# An antibody against the helical face of VapC

A phenylalanine sat on a helix of our target, with a leucine from each of two antibody loops resting against it. That target was the ribonuclease VapC from Gammaproteobacteria, and the binder was an antibody Fv. Every structure and binding effect here was computed, not measured.

The target: MLDTNIVSYFFRKNETVLAKLNAISLENLCISSITAAELIYGAEKRKNAKLSEMVALFLASMEIYDWNYVVAQRYGKLRAELEKSGNVMGNLDLMIAAHALSQNCILVTNDNAFQMIQNLNIENWTLMK

The starting design: VH: EVQLQQSGAELVKPGASVKLSCTASGFRLVLFYIHWVKQRPEQGLEWIGRIYALEGDIKYDPKFQGKATITADTSSNSAYLQLSSLTSEDTAVYYCSRSLIKSELKYWGQGTLVTVSA VL: DIQMTQSPSSLSASLGGKVTITCKASQDIKKNLAWYQHKPGKGPRLLIHYASTLEPGIPSRFSGSGSGRDYSFSISNLEPEDIATYYCLQSYSGLTFGGGTKLEIK

I'll mark heavy-chain residues H: and light-chain residues L:, leaving target residues without a prefix. Numbering runs sequentially along each chain, not by an antibody scheme. Each variant was built on the best design so far and compared with it.

## The hydrophobic patch and its borders

The first variant changed H:phenylalanine 27 to tyrosine, H:tyrosine 33 to glutamine, H:leucine 54 to isoleucine and H:tyrosine 107 to threonine. It was predicted to bind more weakly than the starting design. H:Leu54 had nestled against Phe10, Phe11, Met54, Leu57 and Phe58, the target's hydrophobic patch. Isoleucine branches closer to the backbone and may have fitted poorly, but the variant had no reliable pose to check.

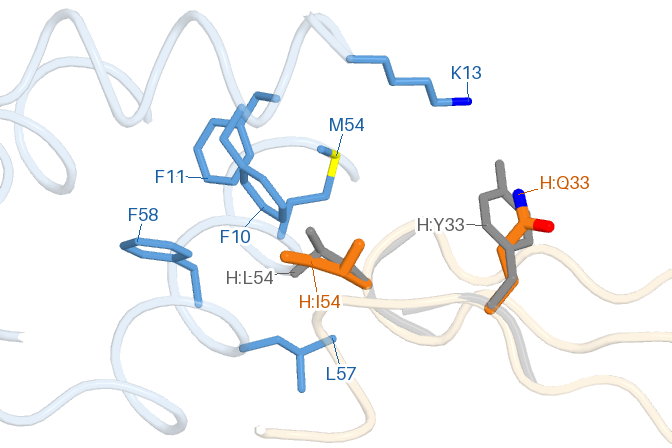
H:Leucine 54 to isoleucine and H:tyrosine 33 to glutamine near Phe10, Lys13 and Phe58, with old side chains gray, new ones orange and target residues blue. Dashes in these pictures mark polar contacts in a single prediction; the discussion ignores those that don't recur across predictions.

Next came H:glycine 26 to leucine, H:phenylalanine 27 to isoleucine, H:arginine 28 to asparagine and H:tyrosine 33 to histidine. In silico, affinity fell sharply. H:Arg28 had lain against Leu26 and Ser61, while the others only grazed the target. Asparagine may have lacked that reach, though the new placement was uncertain.

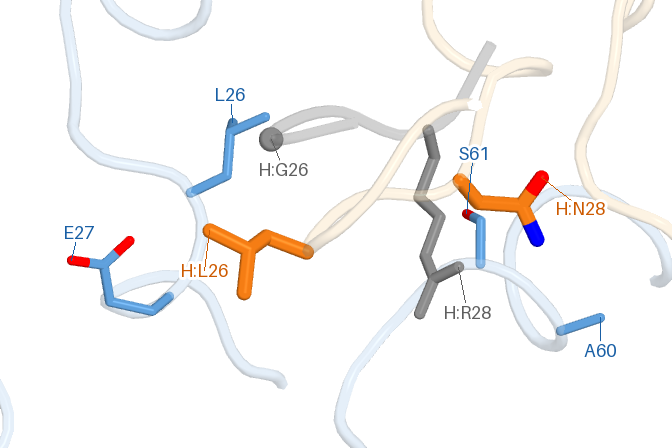
H:Arginine 28 to asparagine and H:glycine 26 to leucine, beside Leu26, Glu27 and Ser61.

Another variant combined H:glycine 26 to tyrosine, H:leucine 54 to valine, H:glutamate 55 to aspartate and H:leucine 100 to arginine. I'd call it a heavy loser for predicted binding. H:Glu55 had formed a salt bridge with Lys13, and H:Leu100 had leaned on Leu18 and Asn22. No convincing complex emerged, perhaps because two contacting side chains were shortened and a nonpolar one became charged.

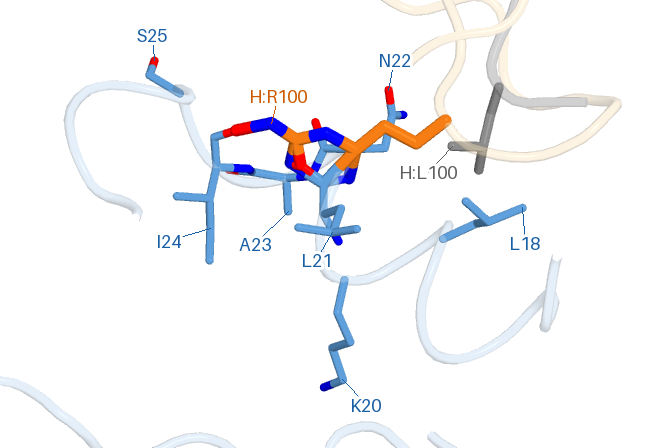
H:Leucine 100 to arginine, near Leu18, Leu21 and Asn22.

When H:lysine 106 to arginine and L:asparagine 32 to lysine were modeled together, the complex was destabilized. Neither original residue had held a steady target contact, and the new pose was unclear, so the contacts did not explain this.

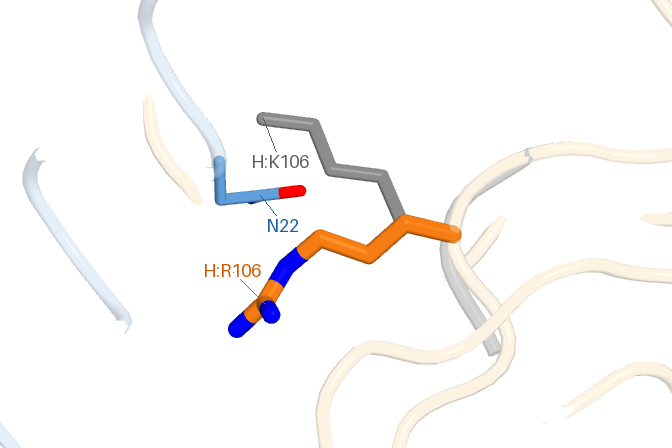
H:Lysine 106 to arginine, near Asn22.

The computed effect of H:leucine 31 to glutamine with H:phenylalanine 32 to asparagine was severely detrimental. H:Leu31 had pressed against Phe10 and Phe58, while H:Phe32 had brushed Asn22 and Leu26. Polar amides were probably poor partners for this largely oily surface, although their positions stayed unresolved.

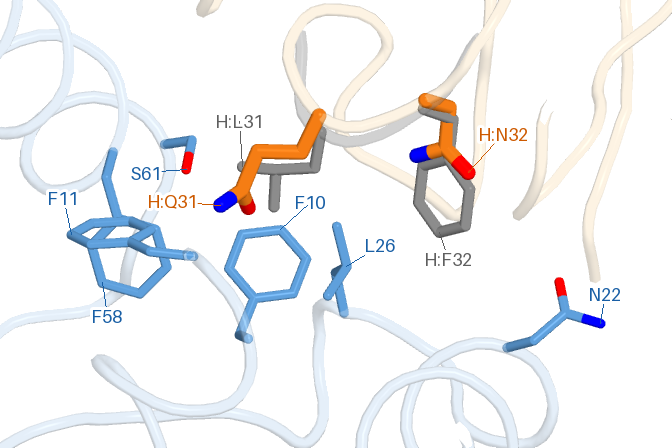
H:Leucine 31 to glutamine and H:phenylalanine 32 to asparagine, overlaid on the earlier pose near Phe10, Asn22 and Phe58.

Changing H:serine 103 to threonine, H:lysine 106 to arginine and H:tyrosine 107 to tryptophan seemed to hurt predicted binding. Of these, only H:Tyr107 had reached the target, lightly, at Asn22. With no dependable new pose, the cause remained open.

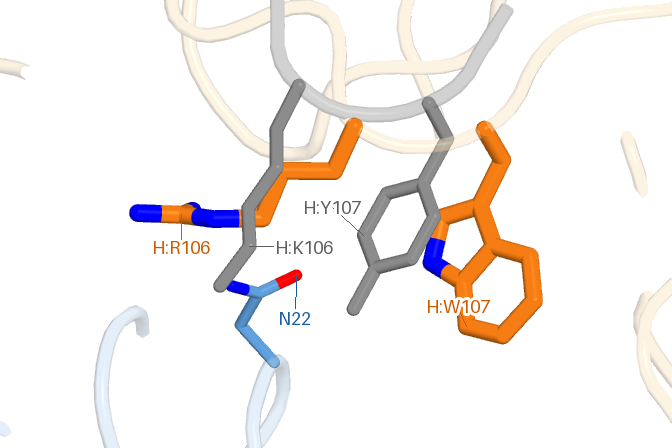
H:Tyrosine 107 to tryptophan and H:lysine 106 to arginine, near Asn22.

The variant with H:phenylalanine 27 to arginine and H:leucine 54 to tyrosine was a far weaker binder in the prediction. H:Phe27 had merely skimmed Leu26, so I suspected the bulky, hydroxyl-tipped ring that replaced leucine at the hydrophobic patch. The antibody could not be placed with confidence, and the starting design remained the best so far.

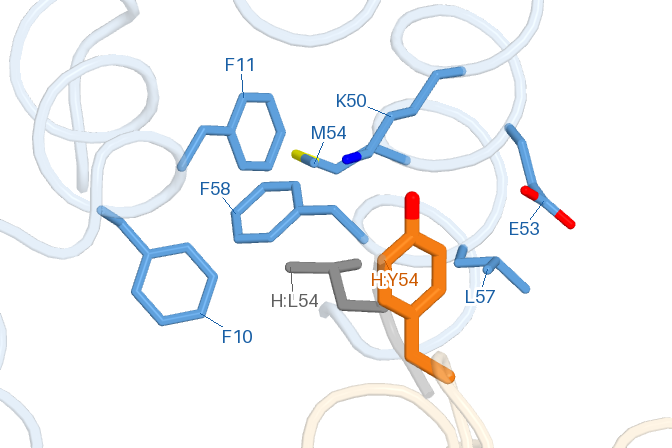
H:Leucine 54 to tyrosine, among Phe10, Phe11, Met54, Leu57 and Phe58.

## Across the heavy-chain loops

In silico, H:tyrosine 33 to glutamate with H:serine 99 to glycine raised affinity. A faint contact between H:Tyr33 and Lys13 disappeared, and neither new residue steadily touched the target, but H:Ile101 now settled against Ala19. The benefit may have been indirect, perhaps with glycine letting the third heavy loop adjust, though neither edit was tested alone. Both were carried forward.

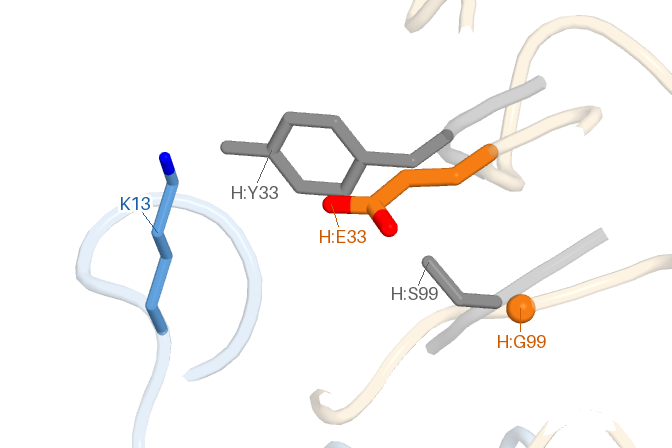
H:Tyrosine 33 to glutamate and H:serine 99 to glycine, shown with Lys13.

Onto that design went H:leucine 31 to isoleucine, H:phenylalanine 32 to asparagine and H:tyrosine 52 to arginine. I'd call this a major loss for modeled binding. H:Leu31 had been lying against Phe10, Phe58 and Ser61, H:Phe32 against Leu21, and H:Tyr52 lightly against Phe10 and Lys13. The pose became doubtful; disturbed nonpolar packing or a positive charge near Lys13 could have contributed.

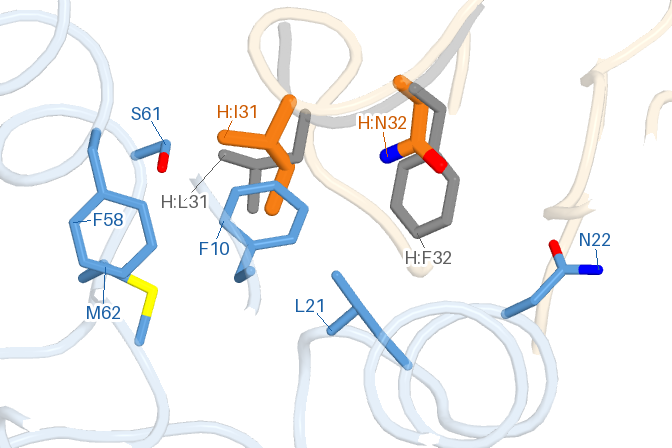
H:Leucine 31 to isoleucine and H:phenylalanine 32 to asparagine, overlaid on the earlier pose near Phe10, Leu21 and Phe58.

When H:phenylalanine 32 to tyrosine, H:leucine 54 to tyrosine, H:arginine 98 to proline and H:tyrosine 107 to leucine were modeled, the complex was greatly destabilized. H:Arg98 had hydrogen-bonded to both the backbone and side chain of Asn22, bonds that proline cannot donate. Tyrosine at the hydrophobic patch was again a suspect, but no trustworthy structure separated these explanations.

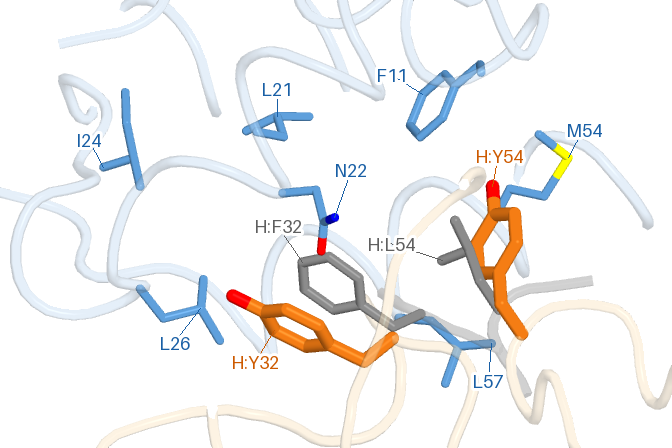
H:Leucine 54 to tyrosine and H:phenylalanine 32 to tyrosine, near Phe11, Leu21 and Met54.

The predicted effect of H:phenylalanine 27 to isoleucine, H:alanine 53 to serine and H:leucine 54 to phenylalanine was strongly unfavorable. The first two positions had made only glancing contact with Leu26 and Leu57, respectively. Phenylalanine kept the third hydrophobic, yet no clear binding mode appeared, suggesting that shape mattered at the patch too.

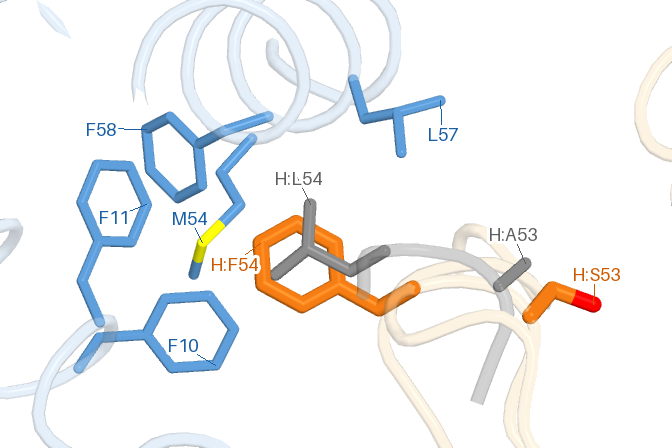
H:Leucine 54 to phenylalanine and H:alanine 53 to serine, near Phe10, Leu57 and Phe58.

Changing H:glycine 26 to serine and H:glutamate 55 to leucine seemed to hurt computed binding. H:Gly26 had by now shared a backbone hydrogen bond with Leu26, which serine only grazed. H:Leu55 rested against Lys13 and Met54 but could not keep the salt bridge to Lys13. The added packing apparently did not repay the lost polar bonds.

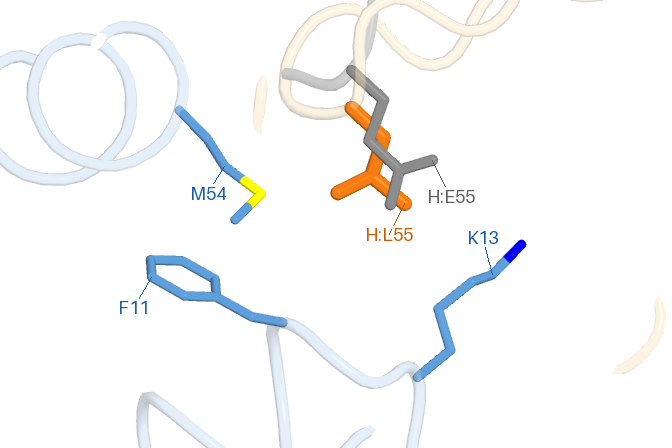
H:Glutamate 55 to leucine, beside Phe11, Lys13 and Met54.

The variant carrying H:valine 30 to methionine, H:leucine 31 to serine, H:alanine 53 to phenylalanine and H:tyrosine 107 to asparagine was expected to bind far more weakly. H:Val30 and, more lightly, H:Ala53 had met Leu57, where larger groups might crowd. Serine also offered little to cover Phe10 and Phe58. Without a settled pose, both remained guesses.

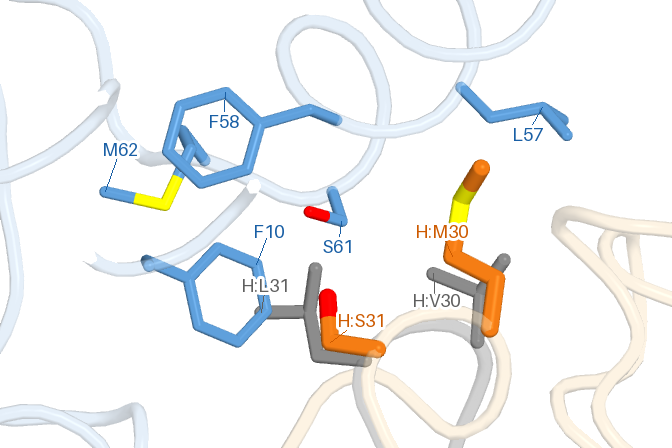
H:Leucine 31 to serine and H:valine 30 to methionine, overlaid on the earlier pose near Phe10, Leu57 and Phe58.

## The helix from Glu15 to Ala23

Next were H:arginine 28 to serine, H:arginine 98 to histidine, H:leucine 100 to tryptophan and H:glutamate 104 to leucine. In silico, affinity dropped steeply. The pose was too uncertain to read, but histidine may have fallen short of Asn22, tryptophan may have crowded Leu18, and serine may have surrendered the packing on Leu26 and Ser61.

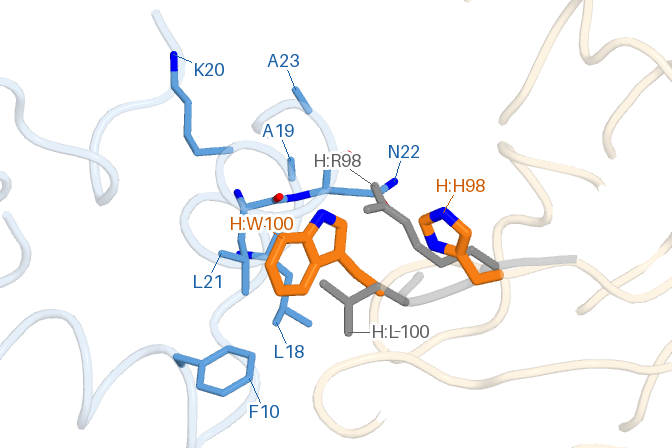
H:Leucine 100 to tryptophan and H:arginine 98 to histidine, overlaid on the earlier pose near Leu18, Leu21 and Asn22.

Then came H:isoleucine 101 to tyrosine, H:lysine 106 to arginine and L:leucine 95 to proline. I'd call this a winner for predicted binding. Where isoleucine had touched Leu18 and Ala19, the longer tyrosine spanned Lys13, Glu15 and Leu18. H:Arg106 newly reached Ala23, while L:Pro95, like the leucine before it, made no lasting contact.

Elsewhere, H:Lys102 gained a salt bridge with Glu15, H:Val2 met Ser25, and H:Arg98 traded its bond to the Asn22 side chain for one to the Ile24 backbone. H:Leu54 lost its packing on Leu57 and Phe58, but the broader hold on this helix may have outweighed that. All three edits were kept.

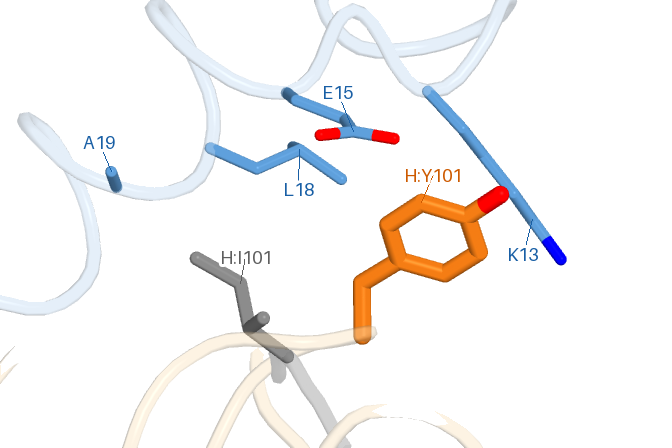
H:Isoleucine 101 to tyrosine, beside Lys13, Glu15, Leu18 and Ala19.

When H:lysine 102 to arginine, H:serine 103 to threonine, H:tyrosine 107 to tryptophan and L:asparagine 32 to lysine were modeled, the complex was stabilized. H:Arg102 kept the salt bridge and also lay against Glu15, which gained another positive partner in L:Lys32. Serine had simply touched Asn22; threonine also hydrogen-bonded to it and, larger by a methyl group, reached Leu18. H:Trp107 stayed against Ser25, exchanging tyrosine's hydrogen bonds to the backbone of Ala23, Ile24 and Ser25 for one to that of Asn22.

H:Leu54 picked up packing on Phe11 and Leu57, while H:Arg98 released Ile24 and H:Tyr101 left Glu15. All four edits were carried forward. Three had appeared in earlier losing variants, so their value probably depended on the surrounding residues.

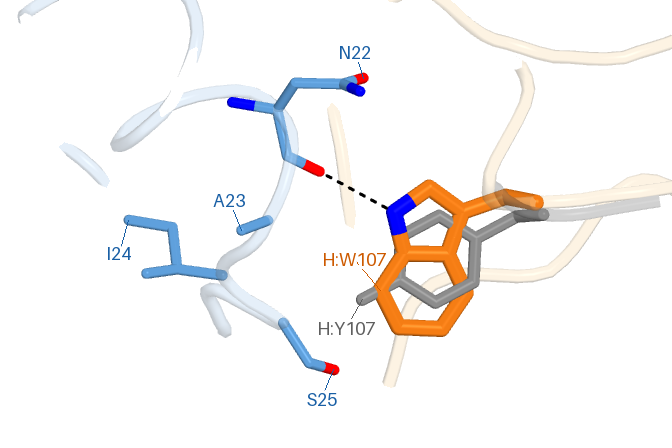
H:Tyrosine 107 to tryptophan, beside Asn22, Ala23, Ile24 and Ser25.

## Around Leu57

The computed effect of H:valine 30 to tyrosine with H:leucine 54 to serine was highly detrimental. Valine had by then only brushed Leu57 and Ser61, whereas tyrosine pressed on Leu57 and hydrogen-bonded to its backbone. Serine, however, kept none of leucine's steady contacts with the hydrophobic patch. Uncovering that surface likely cost much more than tyrosine supplied.

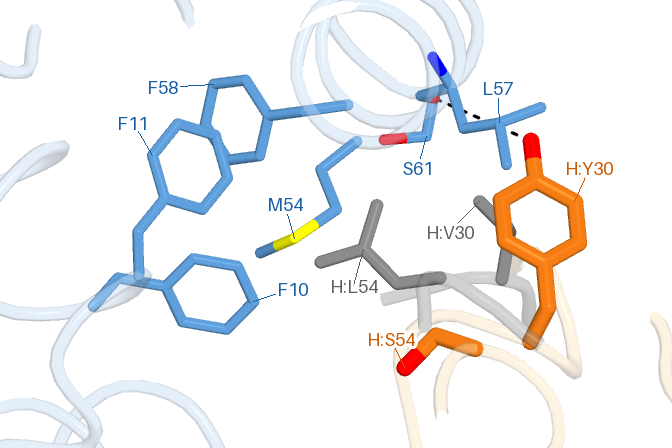
H:Leucine 54 to serine and H:valine 30 to tyrosine, near Phe10, Leu57 and Phe58.

## The whole interface

The best design overall carried H:Glu33, H:Gly99, H:Tyr101, H:Arg102, H:Thr103, H:Arg106, H:Trp107, L:Lys32 and L:Pro95. It was predicted to bind far better than the start, with a confidently modeled interface.

Its sequence: VH: EVQLQQSGAELVKPGASVKLSCTASGFRLVLFEIHWVKQRPEQGLEWIGRIYALEGDIKYDPKFQGKATITADTSSNSAYLQLSSLTSEDTAVYYCSRGLYRTELRWWGQGTLVTVSA VL: DIQMTQSPSSLSASLGGKVTITCKASQDIKKKLAWYQHKPGKGPRLLIHYASTLEPGIPSRFSGSGSGRDYSFSISNLEPEDIATYYCLQSYSGPTFGGGTKLEIK

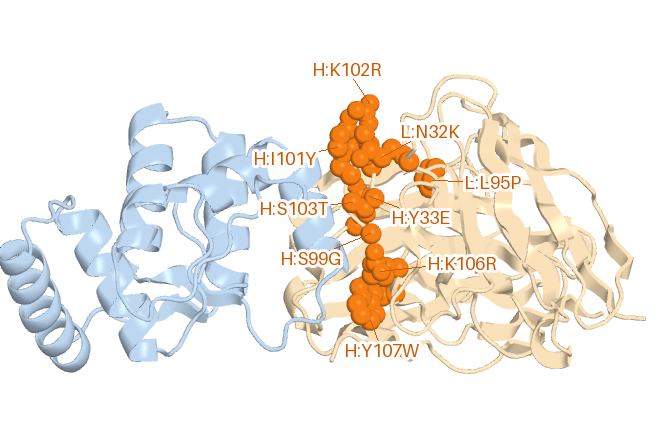
The whole final complex, with the target pale blue, the binder pale orange and side chains that differ from the start as orange spheres.

So what did this target want? The predictions favored medium-sized aliphatic side chains, H:Leu31 and H:Leu54, on the patch around Phe10 and Phe58, with nonpolar H:Phe32 and H:Leu100 against Leu21. They favored complementary charges: H:Glu55 for Lys13, and H:Arg102 and L:Lys32 for Glu15. Around Asn22 they favored hydrogen-bond partners, supplied by H:Arg98, H:Thr103, H:Trp107 and the backbone of H:Glu104.

Because edits always came in groups, the warnings are inferences. Still, every variant that replaced H:Leu54 lost predicted binding, whether the substitute was branched differently, smaller, polar or aromatic. So did every variant that replaced H:Arg28, H:Leu31, H:Phe32, H:Glu55, H:Arg98 or H:Leu100. The predictions favored leaving those residues alone and extending contact along the target from Glu15 to Ser25.